# Sequence variants of a nanobody against a glutaredoxin

The target is a glutaredoxin from unclassified Demerecviridae.

Target sequence: MSYFILGFETGCKPCNQLKELCSKLVVPYTFINAKEAGNETGILLKKIVKELPDEEQVVPALFKKLDSGNFVLVGTGINRNSLYLMEHYA

Starting nanobody, numbered sequentially: EVKLVESGGGLVQPGGSLRLSCAASGFTFGIASMGWYRQTPGKQRDLVADIDDDGNTYYGDSVKGRFTISRDNTKNTVYLQMNSLKPEDTAVYYCAALIQDELFRWYWGQGTQVTVSS

Computed backbone of the complex, before any changes:
């Protein structure tokens, strides 16, 4: 199992906050640029986010990649994802 | 205020062509990722085409080779050229934008109907 963050590489305070929290808690992650067209992983992750209600379709989005290779959404936005990480790794 | 307004939909015969336009306002267009999605009743929106701010594109398998996404940053407009249309392309087509505003979210237009029928 591994973590993926879908977000903006620059100009996104909540994206930076999530990356910093993962670093502080020593939670490894792969970052996927949400703006990039044609990234195979990014396409899959964006599809999951876009199946949510419109108001929940935000970045940063945190995912788990299971050992099966399937992605599971942890949450969208800094608040939900910070609560998750603090609950499980603090 | 973010606005995305689609136009160019309509009724066309199989094998025909249509060009969709999405006029965008209320954000910095040149740094936004834009896309076209389509939806039939009872189904989720499917990716048709994406274009990023560097001009890189991606197409869904069912439209690759037939549809072309493009953008004109001087007109704040994204286009979808649809050629060799099939009845299976019948759907409501939505413009989408991922914007680096204070909300960091996707925005959607109201949609334009495309109907491919004899």
């Amino acid at each position: 199992m591994s973590y993926f963050i879908l977000g903006f590489e620059t100009g996104c305070k909540p994206c930076n906050q999530l990356k910093e929290l993962c670093s502080k808690l020593v939670v490894p992650y792969t970052f996927i640029n949400a703006k990039e067209a044609g990234n195979e992983t990014g396409i899959l992750l964006k599809k999951i986010v876009k199946e949510l209600p419109d108001e929940e379709q935000v970045v940063p989005a945190l995912f788990k990649k299971l050992d099966s290779g399937n992605f599971v959404l942890v949450g969208t936005g800094i608040n939900r994802n910070s609560l998750y990480l603090m609950e499980h790794y603090a | 205020e973010v606005k995305l307004v689609e136009s160019g939909g309509g009724l066309v015969q199989p094998g025909g062509s249509l060009r969709l336009s999405c006029a965008a306002s209320g954000f910095t267009f040149g740094i936004a990722s834009m896309g076209w999605y389509r939806q039939t009743p009872g189904k989720q929106r499917d990716l048709v085409a994406d274009i990023d701010d560097d001009g890189n594109t991606y197409y869904g398998d069912s439209v690759k080779g037939r549809f072309t996404i493009s953008r004109d940053n001087t007109k704040n407009t994204v286009y979808l050229q649809m050629n060799s249309l099939k009845p299976e392309d019948t759907a409501v087509y939505y413009c989408a934008a991922l914007i680096q505003d204070e909300l960091f979210r996707w925005y959607w237009g109201q949609g334009t109907q495309v109907t491919v029928s004899s």

All structures and effects described here are computed predictions, not measurements.

## 1. Candidate S33→A

In the binder's CDR1, S33 rests against target K35 and hydrogen-bonds to its backbone. S33→A yields a tighter predicted binder, which becomes the parent sequence. Alanine keeps the packing without the hydrogen bond, suggesting that the hydroxyl does not repay the cost of shedding its water.

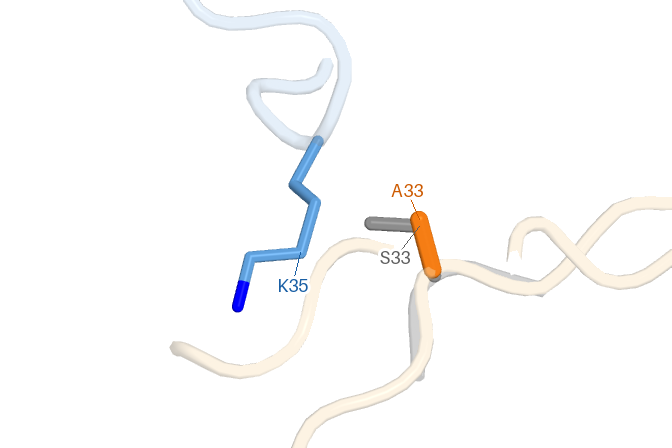
S33→A beside target K35, with the old side chain gray, the new one orange and the target blue. These views use one predicted model apiece and draw its polar contacts as dashes; a bond that most other predictions lack is treated as absent in the text.

## 2. Candidate D54→G

The binder's D54, in CDR2, makes no lasting target contact. With D54→G, the nanobody is predicted to bind much like the parent sequence, which is retained. Glycine finds no steady partner either, so this side chain appears dispensable.

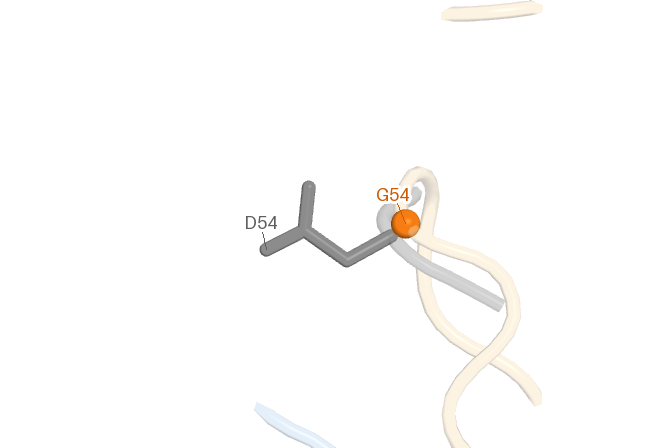
Binder change D54→G, with no target residue near enough to show.

## 3. Candidate D52→R/N56→V/L103→I

Binder D52 lies against target E36 and A37, hydrogen-bonding to the A37 backbone, while N56 and L103 graze target A37 and V58, respectively. These changes likely make the binder far looser than the parent sequence. No reliable complex emerges. Replacing a short hydrogen-bond acceptor with bulky arginine is a plausible cause, though it is not tested alone.

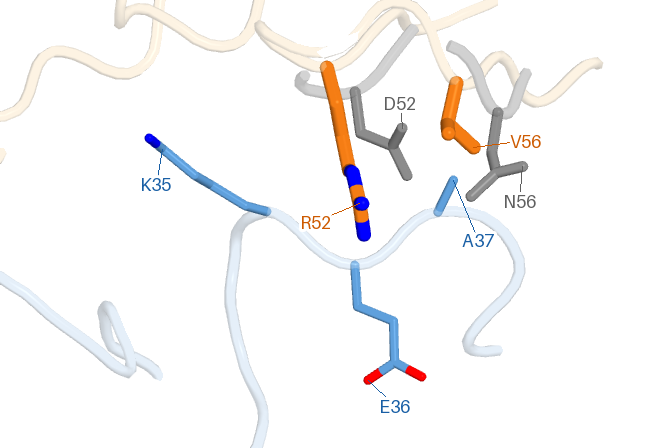
D52→R/N56→V near target K35, E36 and A37.

## 4. Candidate L98→D/Q100→S/W106→V

In CDR3, L98 contacts target F8, A34 and K35, and Q100 touches target F8 and hydrogen-bonds to T10 and K35. Binder W106 sits among target K46, V49, K50, Q57 and V59. Together the changes yield a much looser binder in the model, with no dependable placement. All three shrink or charge a packing side chain, probably dismantling much of the nonpolar interface.

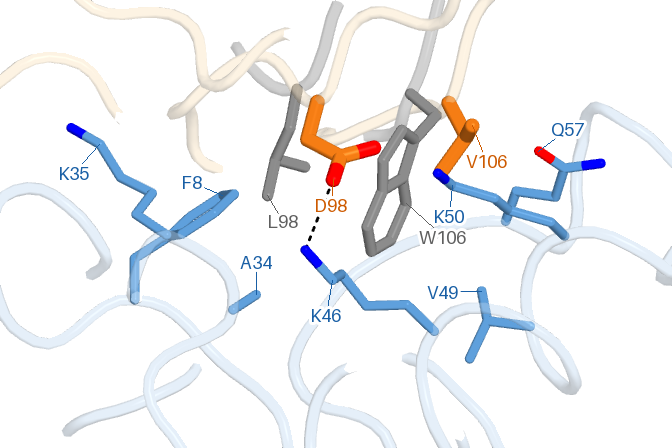
L98→D/W106→V with target F8, A34, K46, V49 and K50.

## 5. Candidate R105→D

R105, in CDR3, leans on target V58. With R105→D, the nanobody is expected to bind far more loosely, and its position becomes uncertain. Aspartate lacks arginine's long aliphatic stem and may be repelled by the target's nearby D54, E55 and E56.

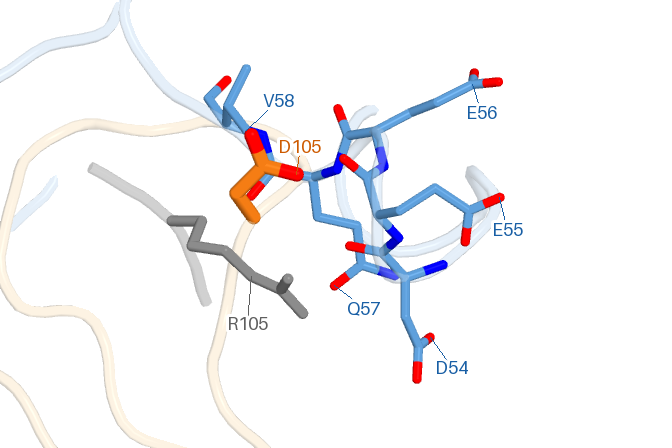
R105→D laid onto the parent's pose, beside target residues D54 to V58.

## 6. Candidate Y58→E/L98→D/R105→D

Binder Y58, in CDR2, covers target G38 and I43; L98 meets target F8, A34 and K35; and R105 meets target V58. The three changes likely make the binder much looser, and no trustworthy arrangement is found. R105→D is damaging by itself, so the cost of the other two carboxylates is unknown.

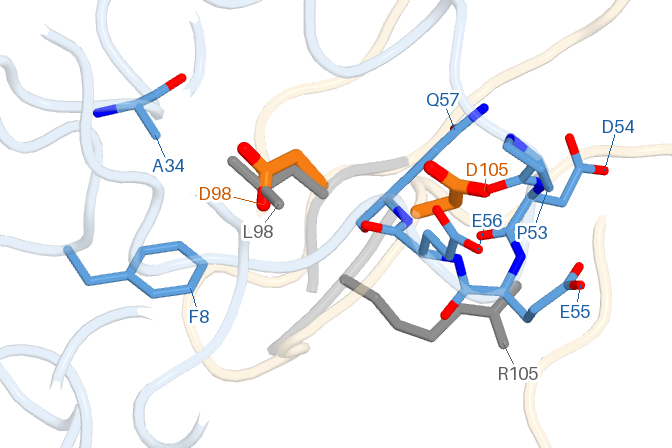
L98→D/R105→D laid onto the parent's pose, near target F8, A34, D54 and E55.

## 7. Candidate G30→S/N56→G/F104→N

Binder G30 has no stable contact, and N56 only brushes target A37. In CDR3, F104 touches target F8, C12 and P14 and forms a backbone hydrogen bond with V59. The combination yields a tighter predicted binder and becomes the parent sequence.

S30 stays free, G56 still brushes target A37, and N104 keeps only the F8 contact and the V59 bond. A small polar group may suit position 104 better than a ring, although the other changes could contribute through loop shape.

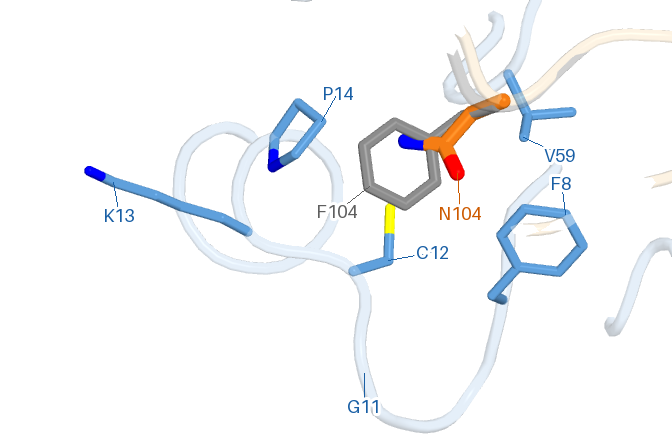
F104→N with target F8, C12, P14 and V59.

## 8. Candidate Y58→Q/I99→L/R105→K

Binder Y58 now covers target A37, G38 and I43, I99 grazes target F8, and R105 touches target V58 and hydrogen-bonds to the target's D54 backbone. With these changes, the nanobody is modelled as binding far more loosely. Q58 loses target G38, L99 remains marginal, and K105 keeps its packing but not the hydrogen bond. Either loss could matter, as neither the ring nor the guanidinium group is fully replaced.

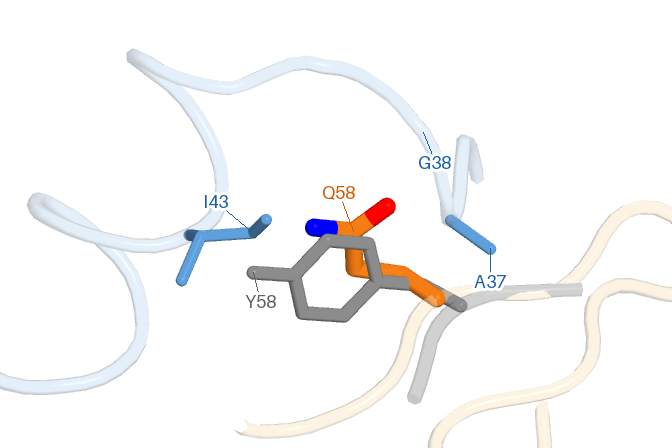
Y58→Q beside target A37, G38 and I43.

## 9. Candidate W106→V

Binder W106 spans target K46, V49, K50, Q57 and V59, and its backbone pairs with that of Q57. W106→V alone likely makes the binder far looser. The complex is no longer well defined, presumably because valine, though hydrophobic, is too small to fill the indole's place.

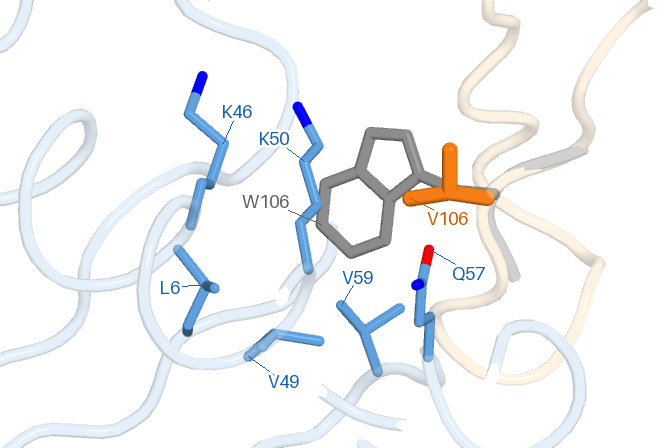
W106→V laid onto the parent's pose, among target K46, V49, K50, Q57 and V59.

## 10. Candidate W106→Y

The same tryptophan bridges the target's helix and its loop residues Q57 and V59. W106→Y yields a looser predicted binder, though the loss is smaller than with valine. Tyrosine keeps all these contacts except V59, and elsewhere binder D53 loses its salt bridge to target K35. A single ring seems only a partial substitute for the broader indole.

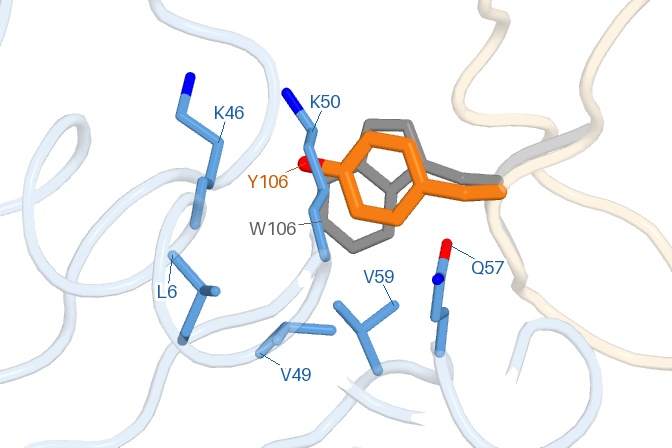
W106→Y among target K46, V49, K50, Q57 and V59.

## 11. Candidate A33→S/E102→D/N104→G

Binder A33 touches target K35, E102 has no steady partner, and N104 contacts target F8 and the V59 backbone. This candidate is predicted to bind much more loosely. S33 trades packing for a bond to the K35 backbone, D102 grazes target P14, and G104 keeps the V59 bond but loses F8. Binder R105 gains a bond to target E55's backbone. Lost packing and glycine's flexibility may outweigh the added hydrogen bonds.

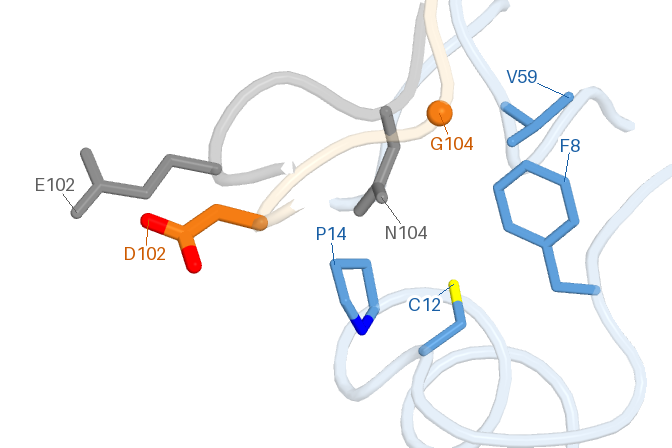
E102→D/N104→G near target F8, C12, P14 and V59.

## 12. Candidate T57→I/L98→F/N104→G

Binder T57 skims target A37, L98 rests on target F8 and A34, and N104 meets target F8 and V59. The changes likely make the binder far looser, leaving no credible binding geometry. Crowding at position 98 or added flexibility at 104 could each disturb CDR3.

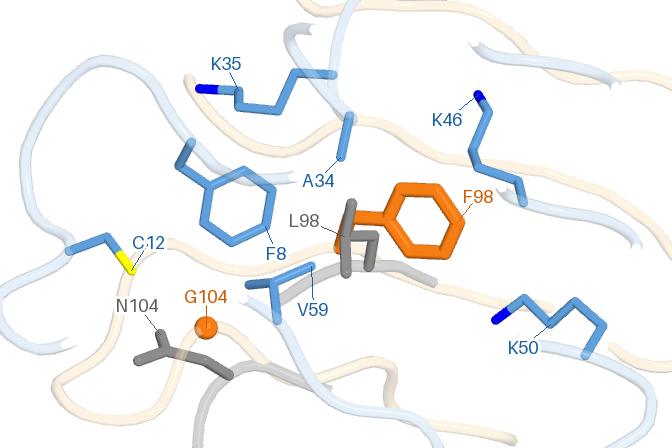
L98→F/N104→G with target F8, C12, A34 and V59.

## 13. Candidate N104→Q

Binder N104 lies against target F8 and pairs with the V59 backbone. N104→Q, which adds one methylene group, yields a much looser binder in the model. Glutamine keeps both interactions and adds packing against target C12 and V59, so the contacts do not explain the result.

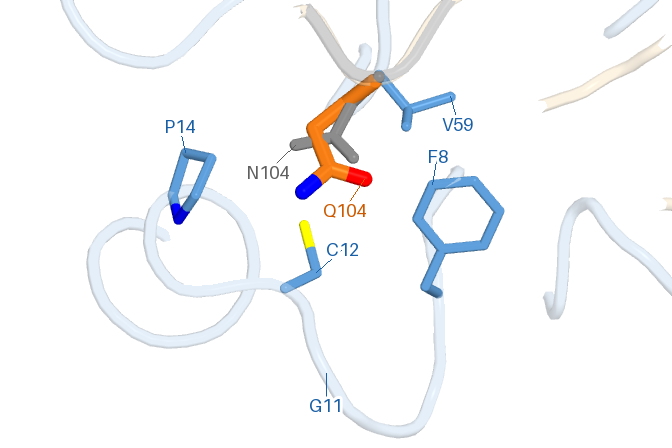
N104→Q beside target F8, C12 and V59.

## 14. Candidate A33→S/Q100→R/N104→F

Binder A33 touches target K35, while Q100 and N104 both touch target F8. Q100 also hydrogen-bonds to target K35 and the T10 and G11 backbones. With these changes, the nanobody is expected to bind far more loosely and cannot be placed reliably. Two changes restore starting residues compatible with a defined complex, which casts suspicion on arginine, long and positively charged beside K35, without isolating it.

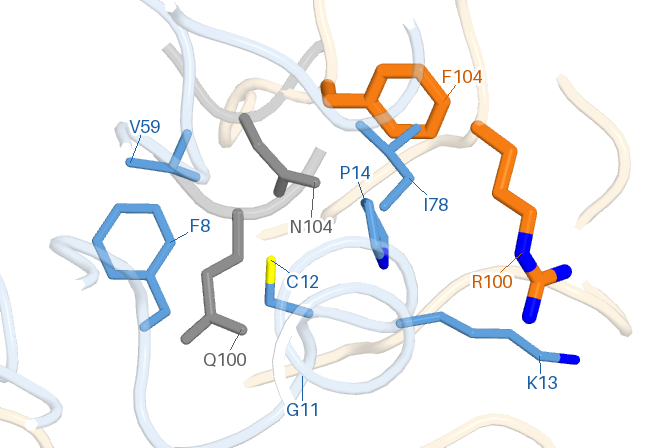
Q100→R/N104→F near target F8, G11, C12, P14 and V59.

## 15. Candidate T57→I/Y58→F/L98→F

Binder T57 skims target A37, Y58 covers target A37, G38 and I43, and L98 meets target F8 and A34. These changes likely make the binder much looser. I57 remains peripheral, F58 loses target A37, and F98 adds target V59, while binder Q100 loses its bond to target G11. The ring at 98 may displace CDR3, although the missing tyrosine hydroxyl could also matter.

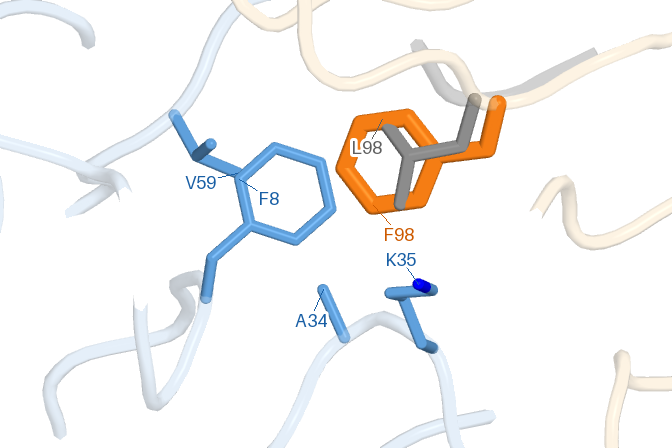
L98→F with target F8, A34, K35 and V59.

## 16. Candidate D50→M/D52→M/N104→I

Binder D50 lightly touches target A37 and K46, D52 hydrogen-bonds to the A37 backbone, and N104 meets target F8 and V59. This candidate is predicted to bind far more loosely, with no settled orientation. Methionine poorly replaces a carboxylate as an acceptor, and branched isoleucine may strain the backbone pairing, but their effects cannot be separated.

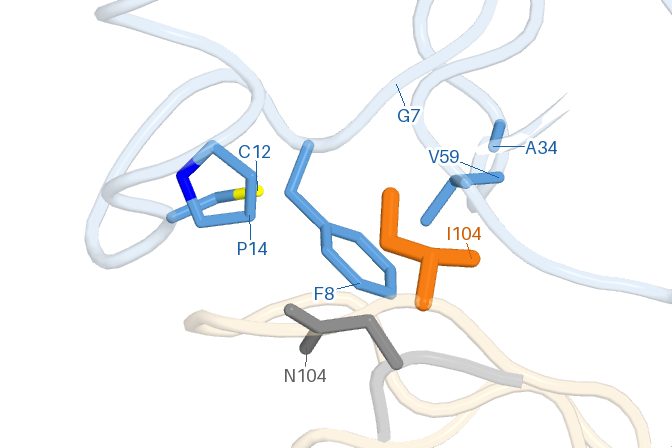
N104→I laid onto the parent's pose, near target F8, C12, P14 and V59.

## The resulting design and the target's preferences

Candidate 7 is the best design. It carries G30→S/S33→A/N56→G/F104→N and is predicted to bind far more tightly than the starting nanobody, through a confidently modelled interface.

Final sequence: EVKLVESGGGLVQPGGSLRLSCAASGFTFSIAAMGWYRQTPGKQRDLVADIDDDGGTYYGDSVKGRFTISRDNTKNTVYLQMNSLKPEDTAVYYCAALIQDELNRWYWGQGTQVTVSS

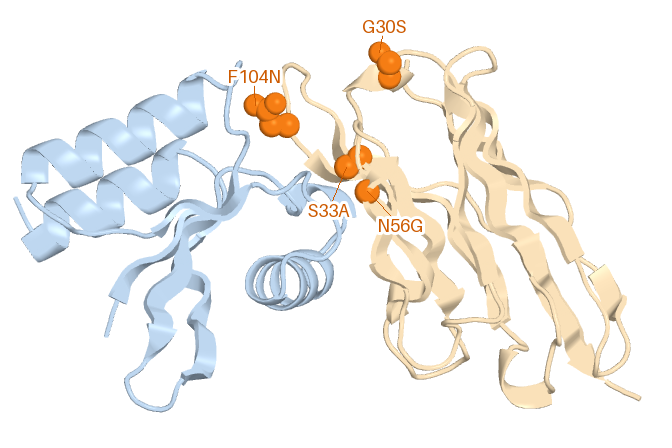
The final complex, with the target pale blue, the binder pale orange and the changed side chains as orange spheres.

The predictions favor an interface carried by CDR3: tryptophan at 106 between the target's helix and V59, arginine at 105 beside its acidic stretch, and compact asparagine at 104 against its F8. Alanine is preferred to serine at binder position 33, against target K35. Combined changes suggest, less directly, keeping aliphatic L98, aromatic Y58 and the hydrogen-bonding Q100 and D52. Binder I31, D53 and framework residues Y37, Q44, R45 and W108 also contact the target but are never varied.

The predictions disfavor a smaller side chain at 106, aspartate at 105 and a longer amide at 104, and possibly charge or extra bulk at 98 and 100. Side chains that fit their sites appear to matter more than additional contacts or hydrogen bonds.